# Side-chain changes in a minibinder designed against 3-hydroxyacyl-CoA dehydrogenase

The target was a 3-hydroxyacyl-CoA dehydrogenase from Microbacterium, possibly a single domain of it. Its site centred on a largely hydrophobic helical surface bordered by arginines. All structures and outcomes were computed rather than measured, with effects on binding inferred from models of the complex.

Target sequence: MPDAARRREIARHEQHTERFPSAFEKNPSSESPSPIEVFVGNMVRGVLEVVAGVRDPEQLARWMSEEVYRTLLTRTSLAARARSARRVQVYRVMHEIRSVRLSSPRDGAIEATVVVSGRMRTRAVALRLESIERRWRITALSLL

Starting binder, 89 residues: MYKKVIVYKEDGNLLSVEKLDNGIVVAKFKDMEVEISTNELDNKYGIVAFEQEYNGKTYYYLITVDEDDEVIIIELSKEDYDKILKAVK

Computed backbone of the complex, before any changes:
Amino acid sequence: MPDAARRREIARHEQHTERFPSAFEKNPSSESPSPIEVFVGNMVRGVLEVVAGVRDPEQLARWMSEEVYRTLLTRTSLAARARSARRVQVYRVMHEIRSVRLSSPRDGAIEATVVVSGRMRTRAVALRLESIERRWRITALSLL
Amino acid sequence: MYKKVIVYKEDGNLLSVEKLDNGIVVAKFKDMEVEISTNELDNKYGIVAFEQEYNGKTYYYLITVDEDDEVIIIELSKEDYDKILKAVK
Repeated sequence: MPDAARRREIARHEQHTERFPSAFEKNPSSESPSPIEVFVGNMVRGVLEVVAGVRDPEQLARWMSEEVYRTLLTRTSLAARARSARRVQVYRVMHEIRSVRLSSPRDGAIEATVVVSGRMRTRAVALRLESIERRWRITALSLL
Repeated sequence: MYKKVIVYKEDGNLLSVEKLDNGIVVAKFKDMEVEISTNELDNKYGIVAFEQEYNGKTYYYLITVDEDDEVIIIELSKEDYDKILKAVK
């Protein structure tokens, strides 16, 4: 169980107990993904599936800030209109997570860059997770 | 007020899984119970119970949130994962 935050080397005296996400304790030779890598990978797959029209965006709403969710809905609507204009058939979207790179700009924040292979090309997705009001939420999302 | 991801690393920890009358599936573990709404699972593209390939290996997970709003990720054996998926159908 990971339970340390690197930024806590400075004394923190507040009532909150913080267990550091295991991504910051992961050794390069680890055979399994860290918990935060798992979470991030799953969210990225979900986002790409929503944009592709094969996942209900409401399934992701609890994991997003309101601003990110609205942006996702807009992006999804634009993508659906583009597919309709080109008469592209919606089919199963298979995405393979190729890498997840994480950093912690501060306690309670994670920035991630995820490289994803799709059917036609490899893409990068950047996102930021923050603990806000005792909940982890995606507060920034960029499909590169 | 920071939250952490807590991994329940013990494999084979599923004690029971039951589908309630309201369609919610309850997966019981030694230290917790996880309620899974069928609306949160698309068997093809599930968000709460999912598999992920990492370094050529497949891992099976269940994601939940505890009463303190901490995200908990439980790594499952394939057998336990399949029991949960079967119950959700």

Each step altered the current lead, initially this starting binder.

## Asn55Asp

Binder Asn55, in a loop that grazed target Ser30 and Glu31, became aspartate. The variant underperformed in silico and could not be placed reliably. The new charge may have repelled target Glu31.

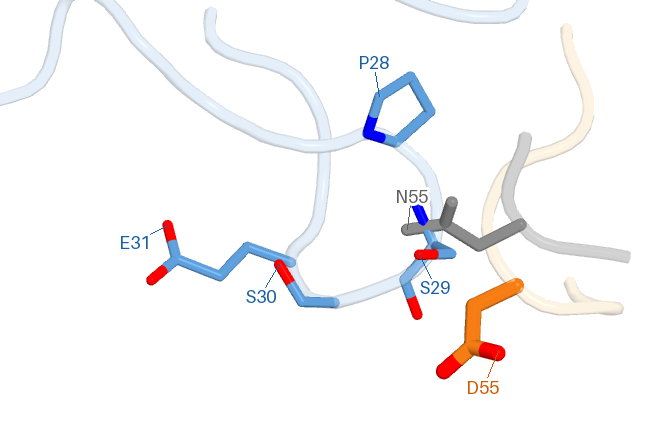
Asn55Asp near target Ser30 and Glu31, with the old side chain gray, the new one orange and target residues blue. These views use one predicted model apiece and draw its polar contacts as dashes; the text follows the consensus of the predictions, so the two can differ.

## Tyr54Asn

On binder strand 4, Tyr54 hydrogen-bonded to target Lys26 and lay against Ser32 and Pro33. The calculation disfavored asparagine here. No dependable complex emerged, perhaps because a short amide cannot cover proline as a ring does.

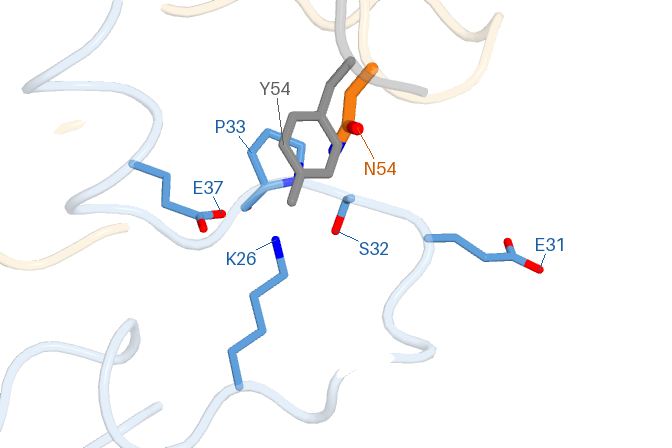
Tyr54Asn overlaid on the earlier pose, with target Lys26, Ser32 and Pro33.

## Val5Ala

Binder loop residue Val5, which rested on target Ile36, was shortened to alanine. This underperformed in silico, leaving the binding mode uncertain. A lone methyl group probably covered too little of the isoleucine.

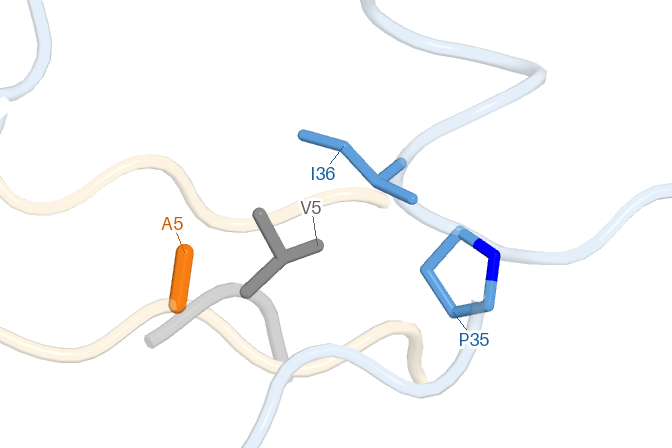
Val5Ala overlaid on the earlier pose, beside target Pro35 and Ile36.

## Tyr61Asn

Tyr61, on binder strand 5, contacted target Val38. Asparagine was disfavored by the calculation and gave no trustworthy pose. A small polar group was presumably a poorer partner for valine than the ring.

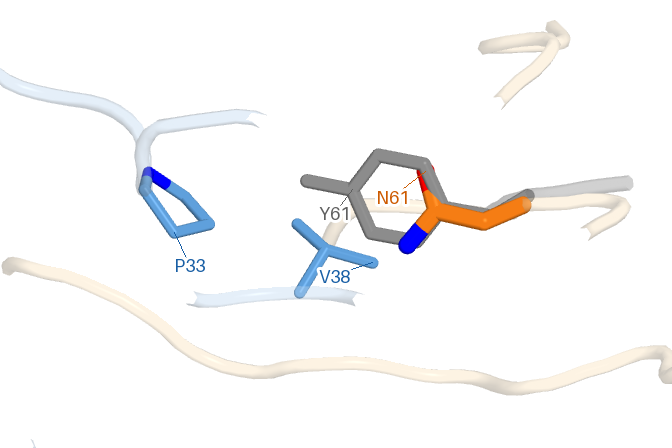
Tyr61Asn overlaid on the earlier pose, with target Pro33 and Val38.

## Phe50Asp + Asp69Ser

This step changed binder Phe50 on strand 4, which covered target Val38 and Asn42, and binder Asp69 on strand 6, which formed a salt bridge with target Arg135. The pair underperformed in silico, with no reliable placement. Either charge on a hydrophobic surface or the lost bridge could have been responsible.

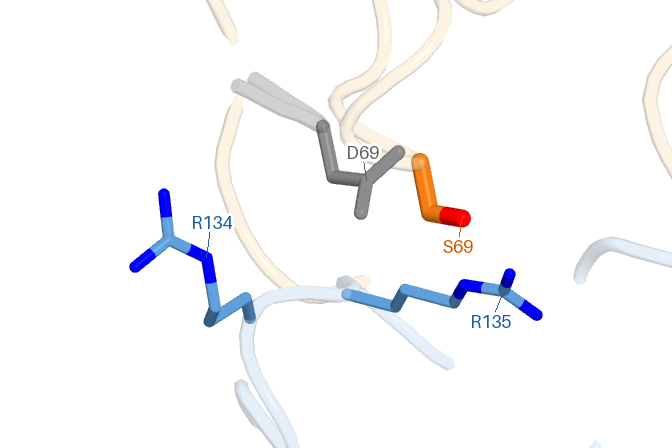
Asp69Ser overlaid on the earlier pose, near target Arg134 and Arg135.

## Tyr59Glu + Ile73Arg

Binder Tyr59 on strand 5 met target Ser32 and Pro33, while binder Ile73 on strand 6 met target Val38 and Phe39. The calculation disfavored making both charged, and the complex was unresolved. Burying charges against nonpolar groups was probably costly, though neither change was tested alone.

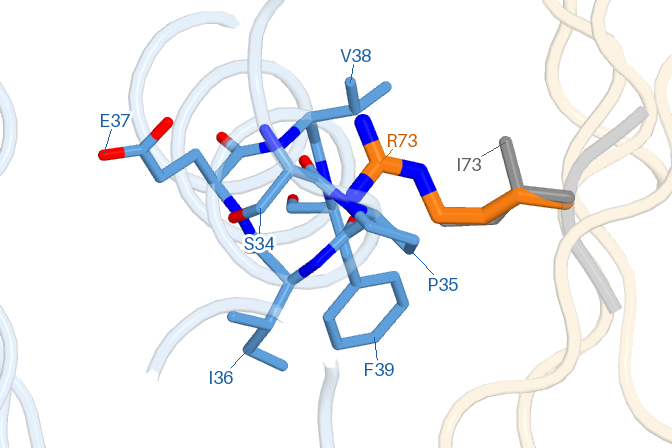
Ile73Arg overlaid on the earlier pose, with target Val38 and Phe39.

## Tyr61Ile

Binder Tyr61, the neighbor of target Val38, was next exchanged for isoleucine. The variant underperformed in silico and lacked a credible pose. Since asparagine had also fallen short, the position seemed to need a ring's reach or flatness, beyond hydrophobicity alone.

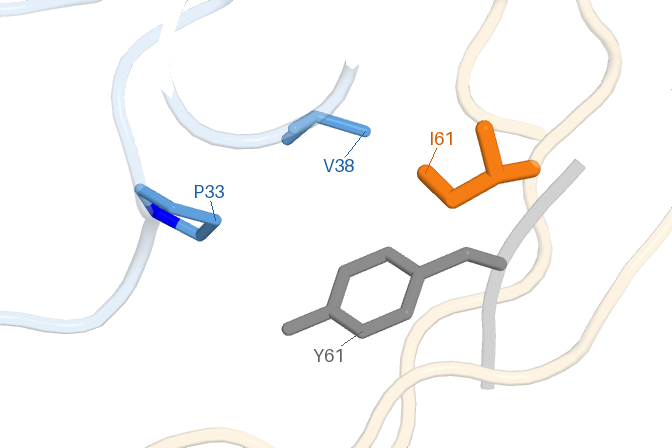
Tyr61Ile beside target Pro33 and Val38.

## Val7Ile

Binder Val7, in a loop against target Pro35, grew by one carbon. Isoleucine was disfavored by the calculation. Crowding was possible, but without a reliable structure the cause remained unclear.

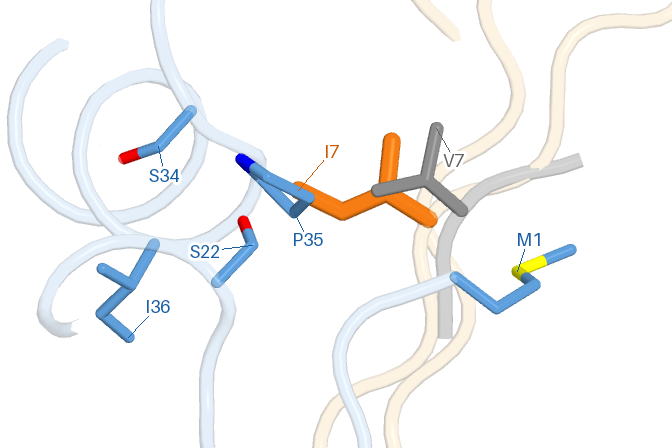
Val7Ile overlaid on the earlier pose, near target Pro35 and Ile36.

## Lys3Tyr

Binder loop residue Lys3 made backbone hydrogen bonds to target Ser131 and Trp136 and lay against the like-charged Arg134. Tyrosine underperformed in silico, yielding no convincing complex. Any relief of repulsion may have been outweighed by the difficulty of fitting a rigid ring.

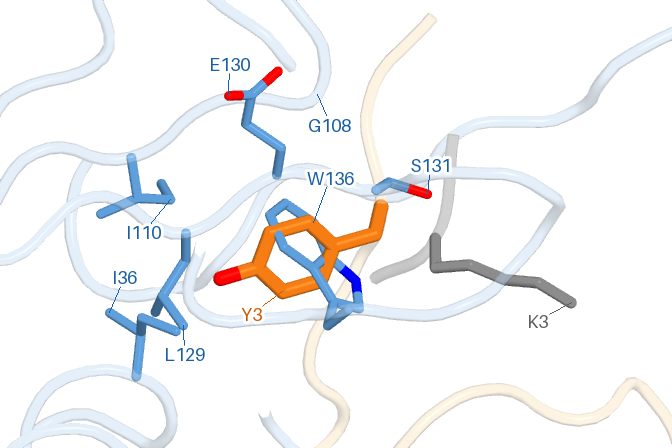
Lys3Tyr overlaid on the earlier pose, with target Ser131 and Trp136.

## Tyr54Lys

Lysine replaced binder Tyr54, the partner of target Lys26, Ser32 and Pro33. The calculation disfavored it and settled on no clear arrangement. Repulsion from target Lys26 was conceivable, but loss of the ring would explain both this result and that for asparagine.

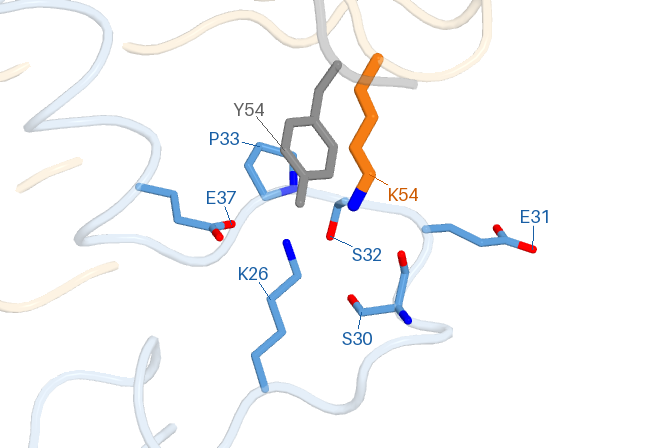
Tyr54Lys overlaid on the earlier pose, near target Lys26 and Pro33.

## Tyr2Gln + Ile47His

Two binder loop residues changed: Tyr2, which touched target Gly108, and Ile47, which sat among target Asn42, Met43, Arg55 and Leu60 with a backbone hydrogen bond to Asn42. The variant roughly matched the current lead in silico and was not kept.

In a shifted pose, binder His47 retained only target Met43 and Leu60, and binder Gln2 skimmed target Arg19 and Asp107. New contacts with target His13, His16 and Phe20 may have offset the losses, which included the salt bridge from binder Asp68 to target Arg134.

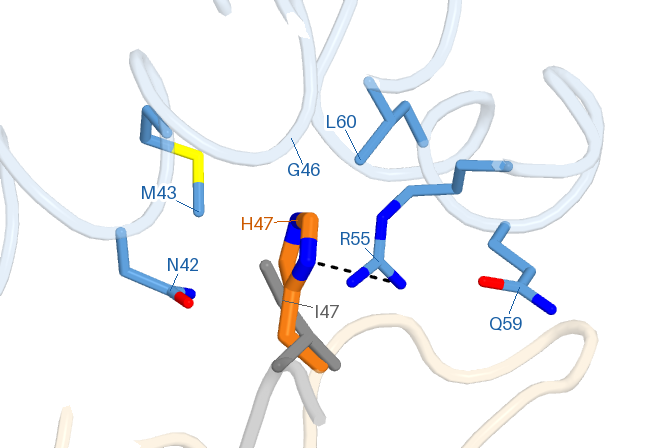
Ile47His among target Asn42, Met43, Arg55 and Leu60.

## Gly46Ser + Ile47Met

Binder Gly46, only lightly touching target Asn42, Arg45 and Arg55, became serine, while its loop neighbor Ile47, lodged against target Asn42, Met43, Arg55 and Leu60, became methionine. The pair outperformed the starting design in silico by a wide margin and became the current lead.

The pose shifted, and binder Ser46 made a backbone hydrogen bond to target Arg45. Binder Met47 kept most of isoleucine's contacts, exchanging target Met43 for Gly46. Elsewhere the binder gained packing against target Val38, Asp107 and Trp136, while its Asp68 lost the bridge to target Arg134. A flexible hydrophobic chain beside a new polar anchor plausibly seated the loop better, although their contributions could not be separated.

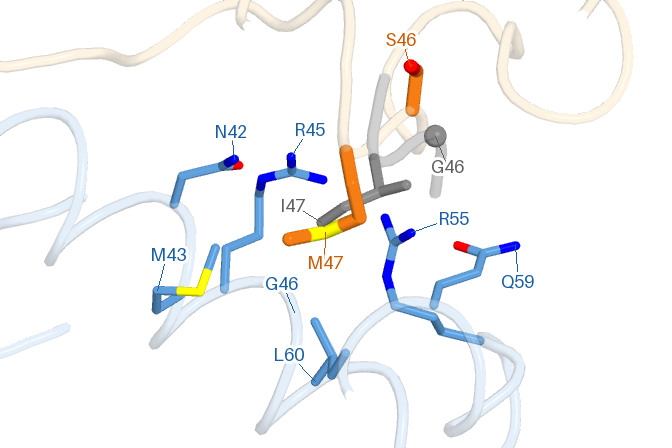
Gly46Ser + Ile47Met with target Asn42, Arg45, Gly46, Arg55 and Leu60.

## Ile6Met

Binder loop residue Ile6, in marginal contact with target Pro35, became methionine. The calculation disfavored the change. Methionine merely brushed target His16 and Thr17 as the pose moved. Binder Tyr54 gained contacts with target Ser32 and Glu37, and binder Tyr2 left target Gly108, which did not clearly explain the decline.

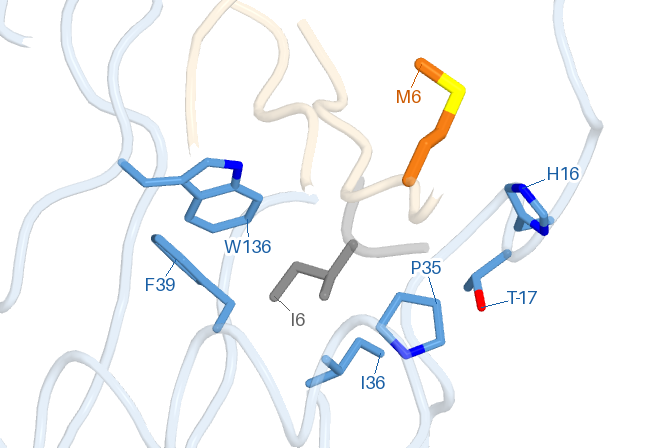
Ile6Met near target His16, Thr17 and Pro35.

## Val65Ala

On binder strand 5, Val65 only just reached target Arg62 and Trp63. Alanine underperformed severely in silico, with no dependable pose. Such faint contacts hardly accounted for this; valine, which suits strands, may have supported the binder's own fold.

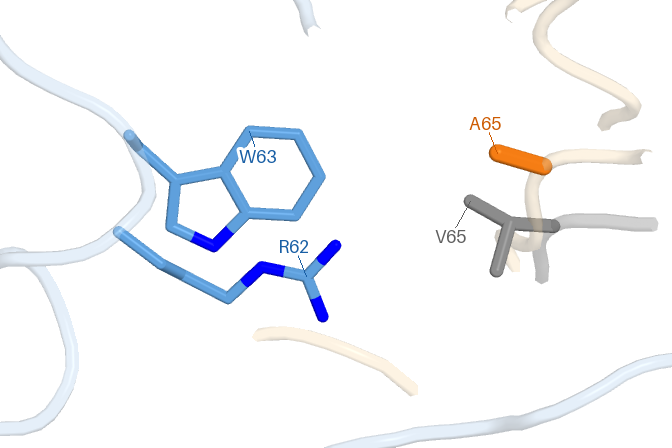
Val65Ala beside target Arg62 and Trp63.

## Ser46Thr + Asp69Arg

This step altered binder Ser46, hydrogen-bonded through its backbone to target Arg45, and binder Asp69, paired with target Arg135. The combination was strongly disfavored by the calculation, and its placement was uncertain. Charge reversal probably turned attraction into repulsion, though threonine's branch could also have strained the loop. Both variants lacking Asp69 fared worse, but each carried a second change.

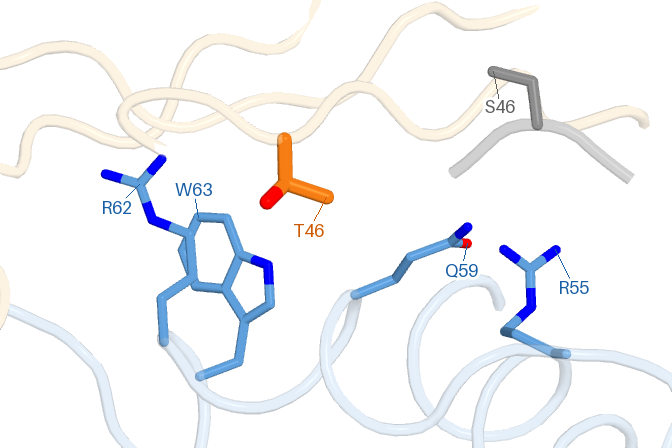
Ser46Thr overlaid on the earlier pose, with target Arg55, Gln59, Arg62 and Trp63.

## Glu53Leu

Glu53, on binder strand 4, lay against the like-charged target Glu96. Leucine outperformed it in silico and joined Gly46Ser + Ile47Met in the current lead.

Binder Leu53 nestled against target Met94 and Glu96 and formed a backbone-to-backbone hydrogen bond with Ile97. Removing the repulsion probably let the two strands approach. In the shifted pose, binder Lys9 and Asn55 hydrogen-bonded to the backbones of target Pro33 and Arg98, respectively, while binder Tyr2 left target Gly108 and Trp136.

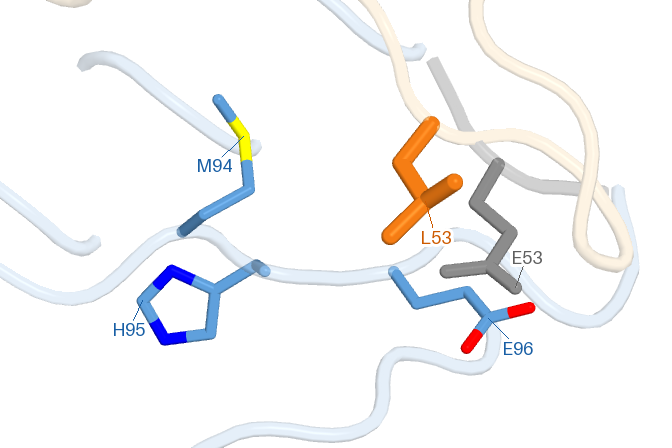
Glu53Leu with target Met94, His95 and Glu96.

## Tyr61Phe

Binder Tyr61, still against target Val38, lost its hydroxyl. The calculation favored phenylalanine, and the change was carried forward.

The ring kept its contact with target Val38. Binder Glu33, Thr64 and Val65 gained contacts with target Ile10, Arg7 and Ala5, respectively, while the hydrogen bond to target Arg98 disappeared. Taken with asparagine and isoleucine, both tried in the starting design, this suggested that the ring mattered and the hydroxyl was dispensable. The local contact did not explain the gains elsewhere.

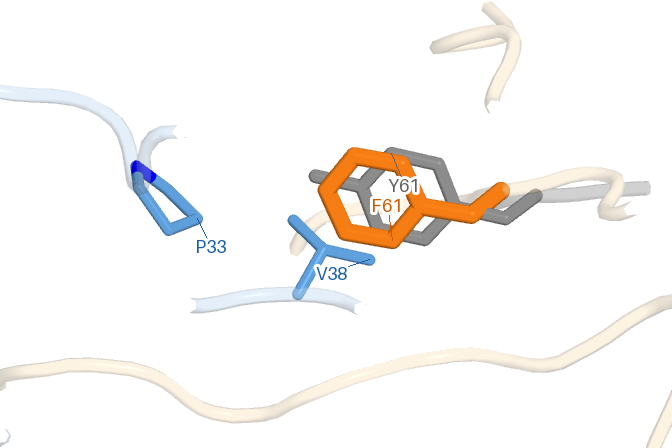
Tyr61Phe beside target Pro33 and Val38.

## Gly46Ser + Ile47Met + Glu53Leu + Tyr61Phe

The best design combined these four changes. It far outperformed the starting binder in silico, and its interface was predicted with confidence.

Final sequence: MYKKVIVYKEDGNLLSVEKLDNGIVVAKFKDMEVEISTNELDNKYSMVAFEQLYNGKTYYFLITVDEDDEVIIIELSKEDYDKILKAVK

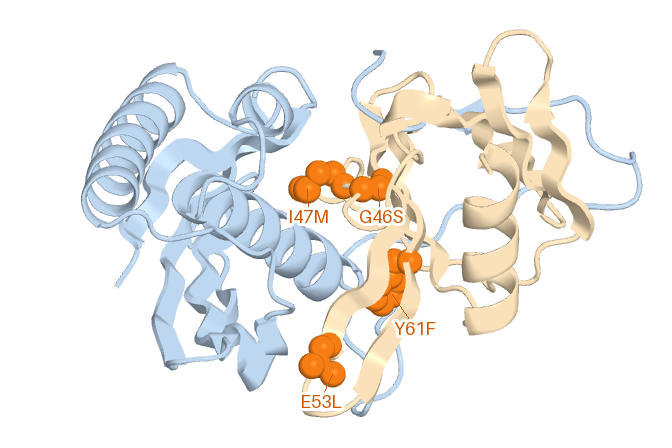
The final complex, with the target pale blue, the binder pale orange and the changed side chains as orange spheres.

The predictions favored a binder that covered target Val38 and Phe39 with hydrophobic strand residues, here Phe50, Phe61, Val71 and Ile73, with an aromatic ring at 61. Binder Tyr54 and Tyr59 extended this cover to target Pro33. Near target Asn42, Arg45 and Leu60, the preferred loop paired serine at binder position 46 with methionine at 47. At the edges, the models favored a nonpolar residue at binder position 53, opposite target Glu96, and probably an acid at binder position 69, opposite target Arg135. Backbone pairing with target Ala5 to Arg8 completed the modelled interface.

The predictions argued against removing the rings at binder positions 54 and 61, shrinking Val5 or Val65, or making the tested replacements at Lys3, Ile6 and Val7. On the less direct evidence of paired changes, they also disfavored placing charge on the hydrophobic face.